# Tuning a minibinder against a KY-like immunoglobulin-like domain

The target was a KY-like immunoglobulin-like domain-containing protein from Rhabditida.

Target sequence: MVPLPECASGEWGPAKATRLFGLRPVSHTDAIINAGRSVDIKFRMTKPLCEVVAALHRNRTDDRMLQNCCRTVLKGDQVSILIDFPEEGQYGLDIYTRQDEQLVNGRQLLTHCCKYLIHSRNC

Starting binder: SEEVLRRQKRQLEEAVERFRRKAEGIPPSLSQEERVLELREHYGDVARPLKVNLQASDDPRLRRIIKEMMRIARRIFRRKLRRIRA

Co-folded model of the target and the binder:
Amino acid sequence: MVPLPECASGEWGPAKATRLFGLRPVSHTDAIINAGRSVDIKFRMTKPLCEVVAALHRNRTDDRMLQNCCRTVLKGDQVSILIDFPEEGQYGLDIYTRQDEQLVNGRQLLTHCCKYLIHSRNC
Amino acid sequence: SEEVLRRQKRQLEEAVERFRRKAEGIPPSLSQEERVLELREHYGDVARPLKVNLQASDDPRLRRIIKEMMRIARRIFRRKLRRIRA
């Protein structure tokens, strides 16, 4: 079992913090995802979120986020995070949300709510 | 507003302080290689949210605070890394 770093409340994968910050998992409920060259990770928004950000990095490297590999698509109350992996390997995906300012006291920072470990294999 | 900025600053300061505590708490019984790996993971856990929020912010005062927090986190990381490798 690959050790898992902390997410939002010290938990990997969809967890209490994920739902607290407005996302319900639809497609992937486990901390570890086995994917091919690409993956579509789906959530339902359970709160009025003004922003959902996904950031992909290669595990066991520095803090550099990968560019142009990951995009977020919102359709109604569904969020799709679409990832095209540049090569086989182990990745970390971090998901951040920000709620509508009218529902909280002023503008929020983007808050980490979910982290996945992803094994990408493209054979 | 000034109140929102103070709350944001406090939240960012708390995140960096949490990193400092995690870096200090790395068990000395681990091998050097294991300690470096743990430190890099803890640093990543603070550095990535800082960068994400910097990219999402167009308020120059908030951007300045985020950059300051990034400098502090990097300094903590480099100092601890040097101690592990000494």

Every structure and binding outcome here was computed, and none was measured in an experiment.

## Step 1: Leu37, Arg48 and Ala56

The binder's second helix received phenylalanine in place of Leu37, isoleucine in place of Arg48 and valine in place of Ala56. Arg48 had rested against the target's His57 and Met65 and formed a salt bridge with Asp94; the other two only grazed the target.

Computed binding fell sharply, so the starting design remained the incumbent. No reliable pose emerged, though the likeliest culprit was isoleucine, which lacks arginine's reach and charge.

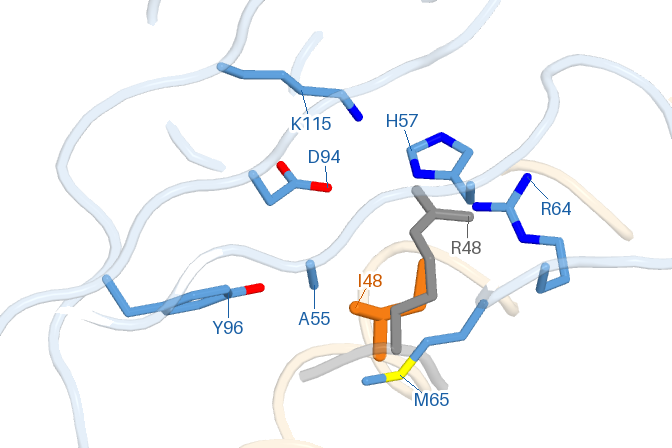
Isoleucine (orange) in place of Arg48 (gray), with target residues in blue, including His57, Met65 and Asp94. In every panel, a dashed line is a polar contact in that particular model; some don't hold up in repeat predictions, and the text doesn't count them.

## Step 2: His42 and Gln55

Next came aspartate in place of His42 and arginine in place of Gln55, on the same helix. His42 had no lasting contact, and Gln55 just brushed the target's Met65.

The pair was predicted to strengthen binding and became the incumbent. Neither new side chain gained a contact, leaving the improvement without a direct explanation. The pose did shift: the binder's Gln8 now hydrogen-bonded to the backbone of target Gln108 and Leu109 instead of Arg107, and its Ala56 backbone bonded to target Arg98.

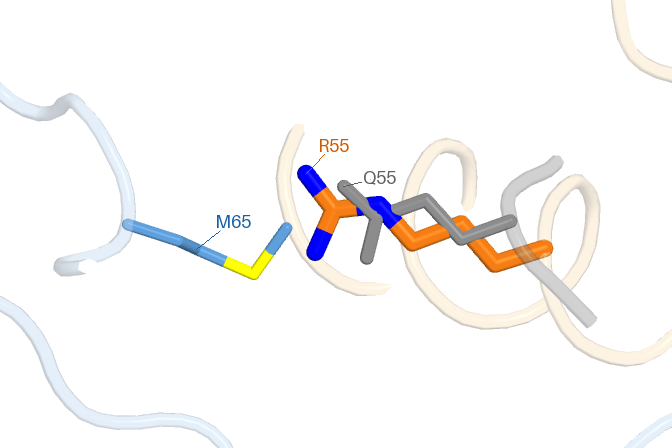
Arginine in place of Gln55, with the target's Met65.

## Step 3: Gln8, Leu12 and Lys51

This step put asparagine in place of Gln8, threonine in place of Leu12 and valine in place of Lys51. Gln8 and Leu12, on the first helix, had both leaned on the target's Leu109, while Lys51 lay against its Met65.

The variant was less likely to bind, by the model, and was dropped. Val51 still met Met65, but Thr12 scarcely reached Leu109, and Asn8 switched its hydrogen bonding to the target's Arg107 backbone. Shorter side chains may have covered Leu109 less well.

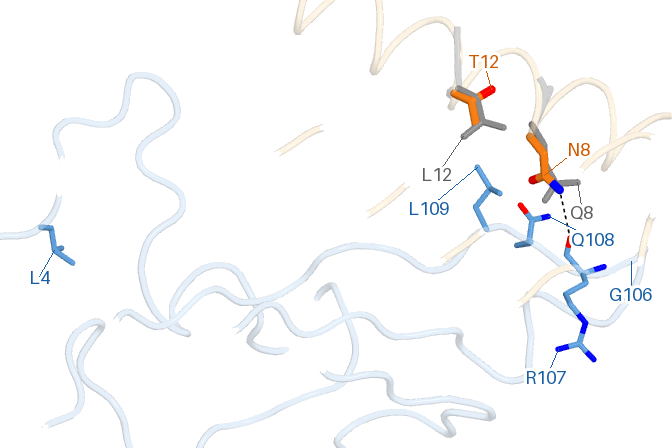
Asparagine in place of Gln8 and threonine in place of Leu12, with target Arg107, Gln108 and Leu109.

## Step 4: Leu37, Lys51 and Ala56

The swaps were aspartate in place of Leu37, tryptophan in place of Lys51 and tyrosine in place of Ala56. Leu37 had skimmed the target's Arg60, Lys51 touched Met65, and Ala56 sat against Leu110 with its backbone bonded to Arg98.

A large predicted loss followed. Trp51 kept Met65 and Tyr56 added target Val53, but the binder moved and its Gln8 lost its hydrogen bonds. The bulky rings perhaps pushed it out of register.

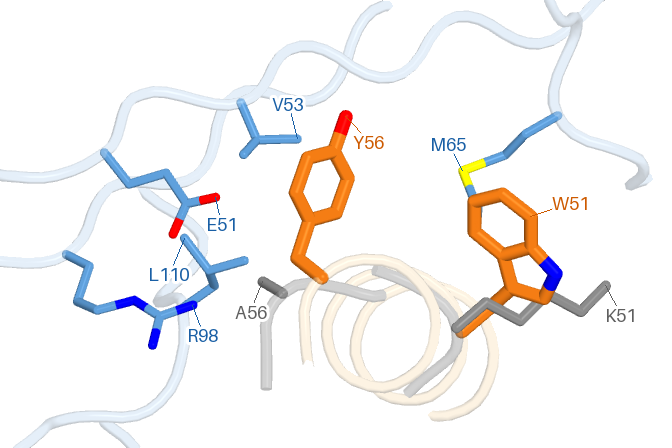
Tyrosine in place of Ala56 and tryptophan in place of Lys51, with target Val53, Met65 and Leu110.

## Step 5: Gln11 and Leu12

The first helix took arginine in place of Gln11 and arginine in place of Leu12. Both originals had touched the target's Leu109, and Gln11 also met its Pro3.

These swaps were predicted to weaken binding greatly. Arg11 found no stable partner, Arg12 hardly met Leu109, and the binder's Gln8 lost its backbone partners. Added positive charge probably suited neither the nonpolar Leu109 nor the nearby target Arg107.

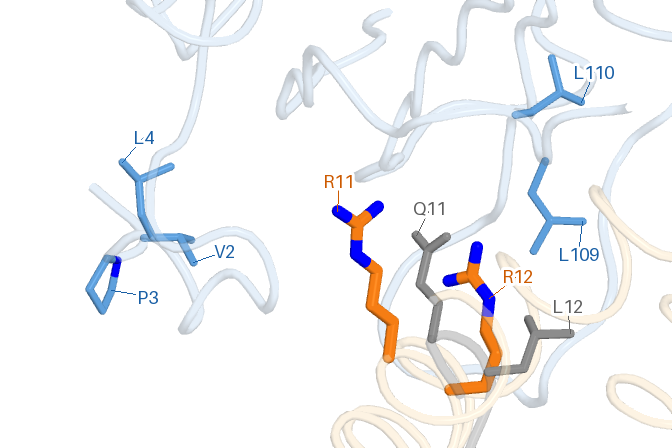
Arginine in place of both Gln11 and Leu12, with target Pro3, Leu4 and Leu109.

## Step 6: Val4, Arg18 and Arg48

Here the binder had glutamate in place of Val4, glutamate in place of Arg18 and methionine in place of Arg48. Val4 had touched the target's Arg107, and the arginines had formed salt bridges with its Glu6 and Asp94, respectively.

Computed binding went down steeply. Glu4 stayed against Arg107 and Met48 still touched His57 and Met65, but both salt bridges vanished. Nonpolar contact apparently could not make up for the lost charge pairing.

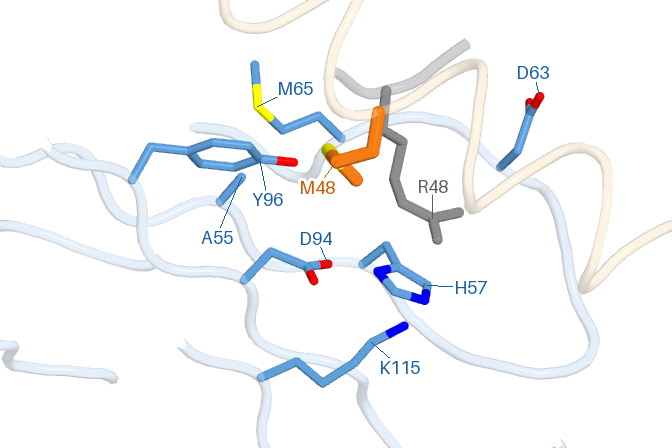
Methionine in place of Arg48, with target Ala55, His57, Met65 and Asp94.

## Step 7: Arg40, Glu41 and Asn53

The second helix was given alanine in place of Arg40, tyrosine in place of Glu41 and proline in place of Asn53. Arg40 had no regular partner, and Glu41 paired with the target's Arg60. Asn53 nestled against target Leu109 and Leu110, hydrogen-bonding to the latter's backbone.

By the model, this design was far less likely to bind, and its placement was uncertain. Proline cannot donate that hydrogen bond and tends to kink helices, making it a strong suspect.

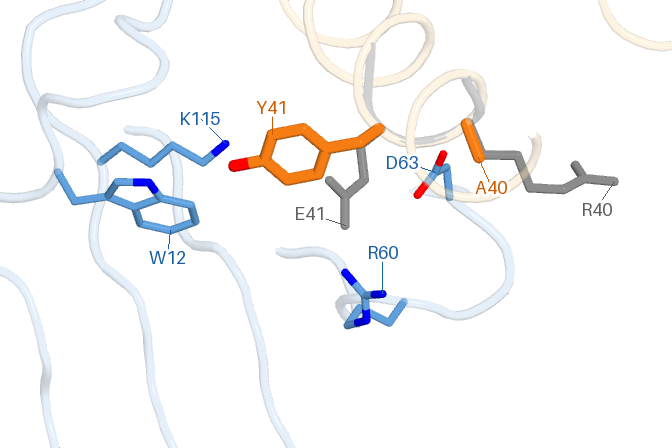
Tyrosine in place of Glu41 and alanine in place of Arg40, overlaid on the incumbent's pose with target Arg60, Asp63 and Lys115.

## Step 8: Val4 and Arg48

This variant carried methionine in place of Val4, which had touched the target's Arg107, and tyrosine in place of Arg48, the partner of its His57, Met65 and Asp94.

The predicted loss was large. Met4 preserved the Arg107 contact, whereas Tyr48 lay against target His57 and Asp63, giving up Met65 and the salt bridge. That pointed to position 48 as the cause.

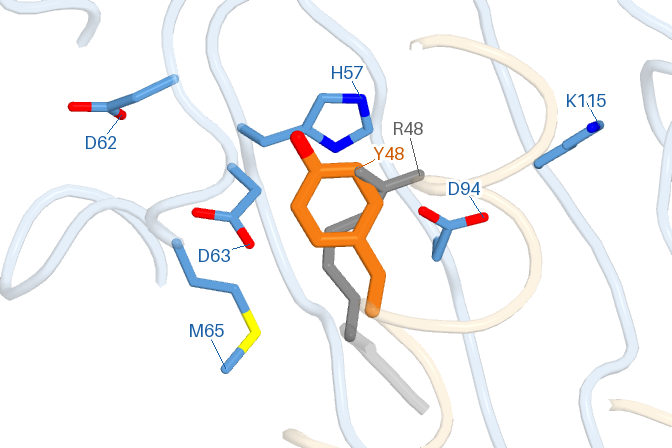
Tyrosine in place of Arg48, with target His57, Asp63, Met65 and Asp94.

## Step 9: Arg18 and Asp59

Asparagine went in place of Arg18, and glycine in place of Asp59. Arg18 had paired with the target's Glu6, while Asp59, in the loop after the second helix, bonded through its backbone to target Gln108.

The swaps were predicted to diminish binding severely. Neither new residue held a contact, and the pose shifted. The missing salt bridge, a floppier loop, or both could have been responsible.

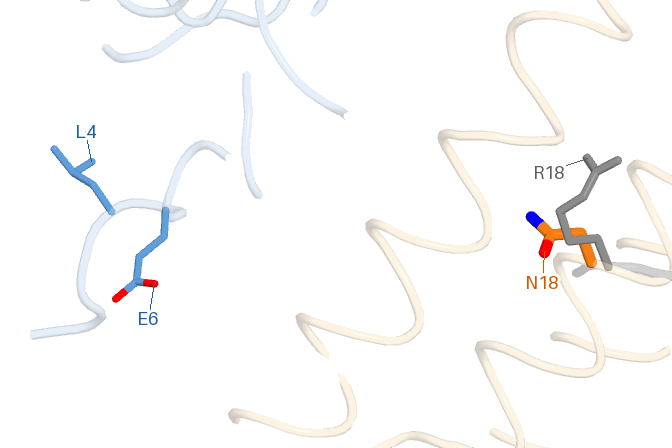
Asparagine in place of Arg18, with target Leu4 and Glu6.

## Step 10: Leu37 and Asp45

The binder received asparagine in place of Leu37, which had grazed the target's Arg60, and isoleucine in place of Asp45, which had a salt bridge with its Lys115.

Computed binding was essentially unchanged, and the incumbent stayed. Asn37 had no consistent contact and Ile45 only skimmed target Glu6, so this particular salt bridge seemed dispensable.

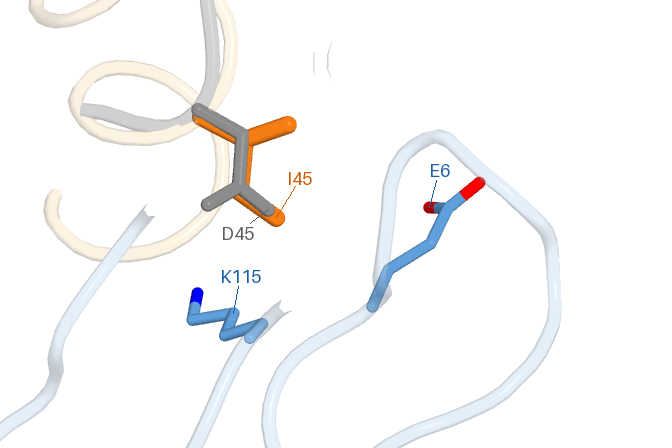
Isoleucine in place of Asp45, with target Glu6 and Lys115.

## Step 11: Arg48, Ala56 and Ser57

This step tried histidine in place of Arg48, methionine in place of Ala56 and glutamine in place of Ser57. Arg48 had engaged the target's His57, Met65 and Asp94, Ala56 its Arg98 and Leu110, and Ser57, faintly, its Gln108.

Predicted binding dropped heavily, with no trustworthy pose to inspect. Histidine, short and mostly neutral, was probably a poor partner for Asp94, and methionine may have crowded the space around position 56.

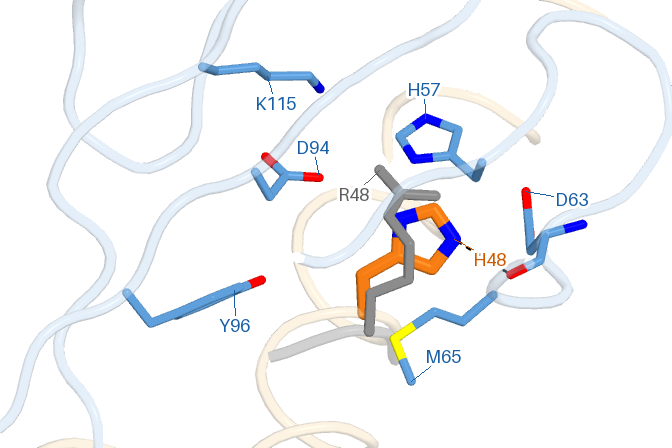
Histidine in place of Arg48, with target His57, Met65 and Asp94.

## Step 12: Gln11, Arg40 and Pro49

The swaps were glutamate in place of Gln11, phenylalanine in place of Arg40 and tyrosine in place of Pro49. Gln11 had touched the target's Pro3 and Leu109, Arg40 had no fixed partner, and Pro49 barely reached target Tyr96.

The result was a predicted gain, and this design took over as incumbent. Tyr49 settled against Tyr96, Glu11 kept Leu109, and Phe40 made no lasting contact. In the shifted pose, the binder's Arg7 bonded to the backbone of target Asn105 and Arg107, and its Gln8 returned to Arg107. Aromatic contact, a steadier helix without proline, or added negative charge may each have helped.

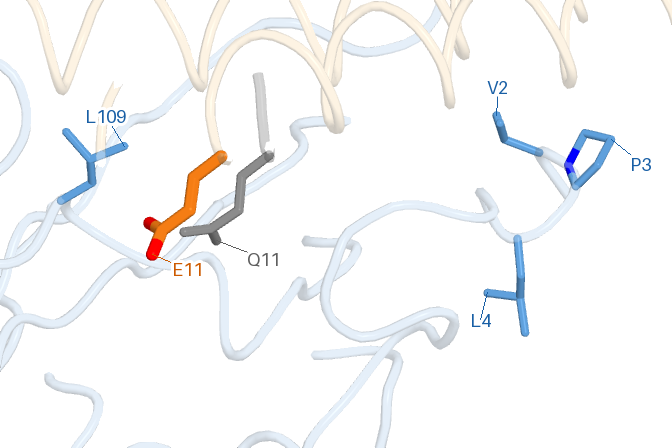
Glutamate in place of Gln11, with target Pro3, Leu4 and Leu109.

## Step 13: Leu12 and Glu41

Next was tyrosine in place of Leu12, a neighbor of the target's Leu109, with aspartate in place of Glu41, which by now paired with target Lys115.

Computed binding went far down. Tyr12 still touched Leu109, and Asp41 paired with target Arg60 instead, but the binder's Arg7 lost its hydrogen bonds. The larger ring may have displaced the first helix, though the contacts did not settle which swap mattered.

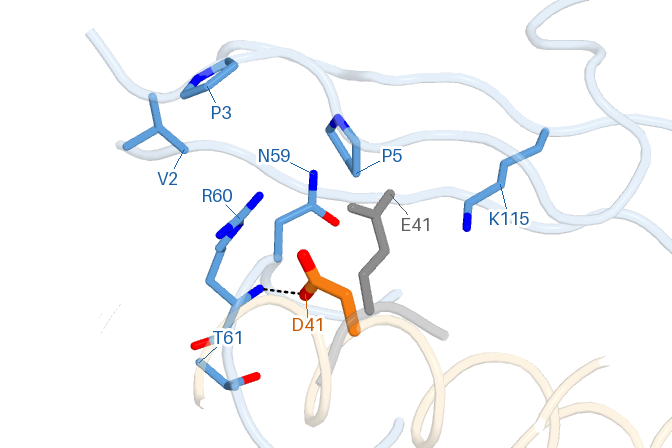
Aspartate in place of Glu41, with target Arg60 and Lys115.

## Step 14: Gln8 and Asn53

The binder took glutamate in place of Gln8 and isoleucine in place of Asn53. Both amides had touched the target's Leu109 and hydrogen-bonded to its backbone, at Arg107 and Leu110 respectively.

The model made binding much less likely and offered no dependable pose. Neither charged glutamate nor isoleucine has a side-chain hydrogen-bond donor, which plausibly cost the binder its hold on this loop.

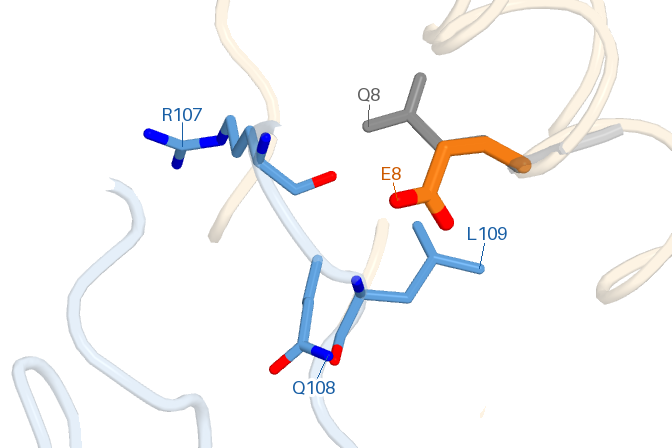
Glutamate in place of Gln8, overlaid on the incumbent's pose with target Arg107, Gln108 and Leu109.

## Step 15: Arg48, Asn53 and Arg55

This design had glutamine in place of Arg48, alanine in place of Asn53 and methionine in place of Arg55. Arg48 had paired with the target's Asp94, Asn53 had bonded to Leu110, and Arg55 brushed Met65 and Gln67.

A large predicted loss resulted, again without a credible pose. Removing the charge at 48 and the amide at 53 probably undid both anchors together.

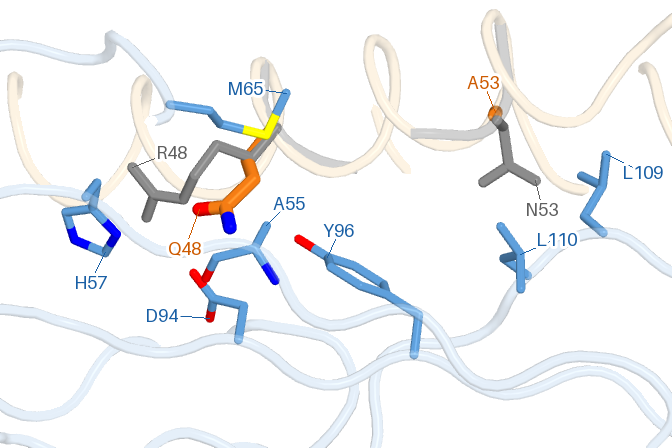
Glutamine in place of Arg48 and alanine in place of Asn53, overlaid on the incumbent's pose with target Asp94, Leu109 and Leu110.

## Step 16: Asp45 and Arg48

The second helix received isoleucine in place of Asp45 and asparagine in place of Arg48. The originals had formed salt bridges with the target's Lys115 and Asp94, respectively, though each also sat near a like charge.

The pair was predicted to weaken binding, and the incumbent stood. Both new side chains made only glancing contacts. Since Ile45 had been tolerated in step 10, losing Arg48 was the likelier cause.

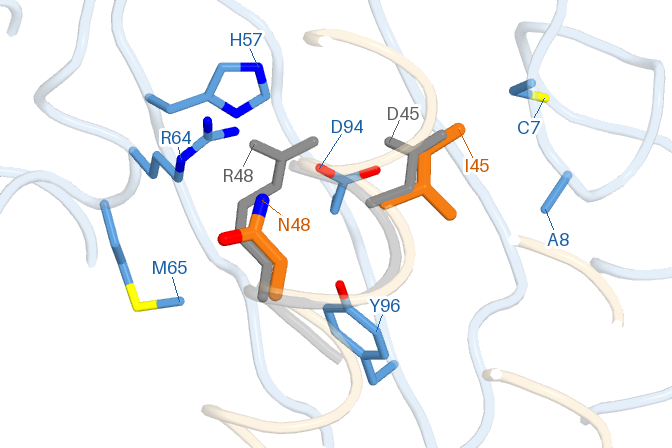
Asparagine in place of Arg48 and isoleucine in place of Asp45, with target His57, Met65, Asp94 and Tyr96.

## The final design

The best design came from step 12, carrying Glu11, Phe40 and Tyr49 along with Asp42 and Arg55 from step 2. It had a confidently modelled interface and was predicted to bind far better than the start.

Final binder: SEEVLRRQKRELEEAVERFRRKAEGIPPSLSQEERVLELFEDYGDVARYLKVNLRASDDPRLRRIIKEMMRIARRIFRRKLRRIRA

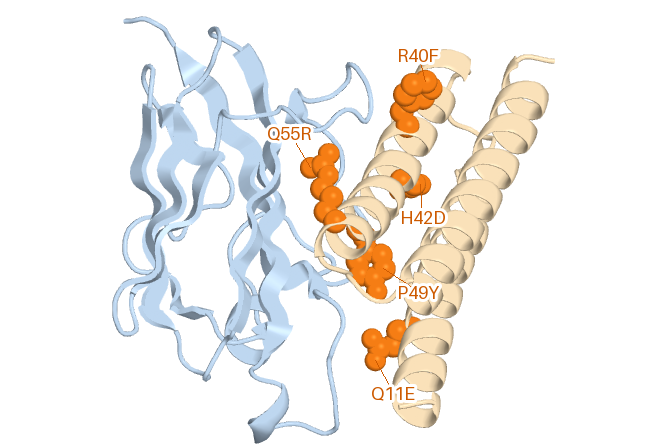
The whole final complex, with the target pale blue, the binder pale orange and side chains that differ from the start as orange spheres.

## What this target wants

Swaps always came in groups, so preferences at single positions are inferences. The predictions favored a long, positive arginine at binder position 48, reaching target Asp94 across His57 and Met65; every variant without it fared worse. Nearby, they favored nonpolar or aromatic contact, with the binder's Lys51 and Val52 against target Met65, and its Val52 and Tyr49 against target Tyr96.

Along the target's loop from Asn105 to Leu110, they favored backbone hydrogen bonds from the binder's Arg7, Gln8 and Asn53, with its Leu12 and Leu62 covering target Leu109. Acidic residues at binder positions 11 and 41 fitted the best design, while 45 appeared more forgiving.

The predictions argued against losing the binder's amides at 8 and 53, replacing Leu12 or Arg18, enlarging Ala56, or putting arginines at both 11 and 12.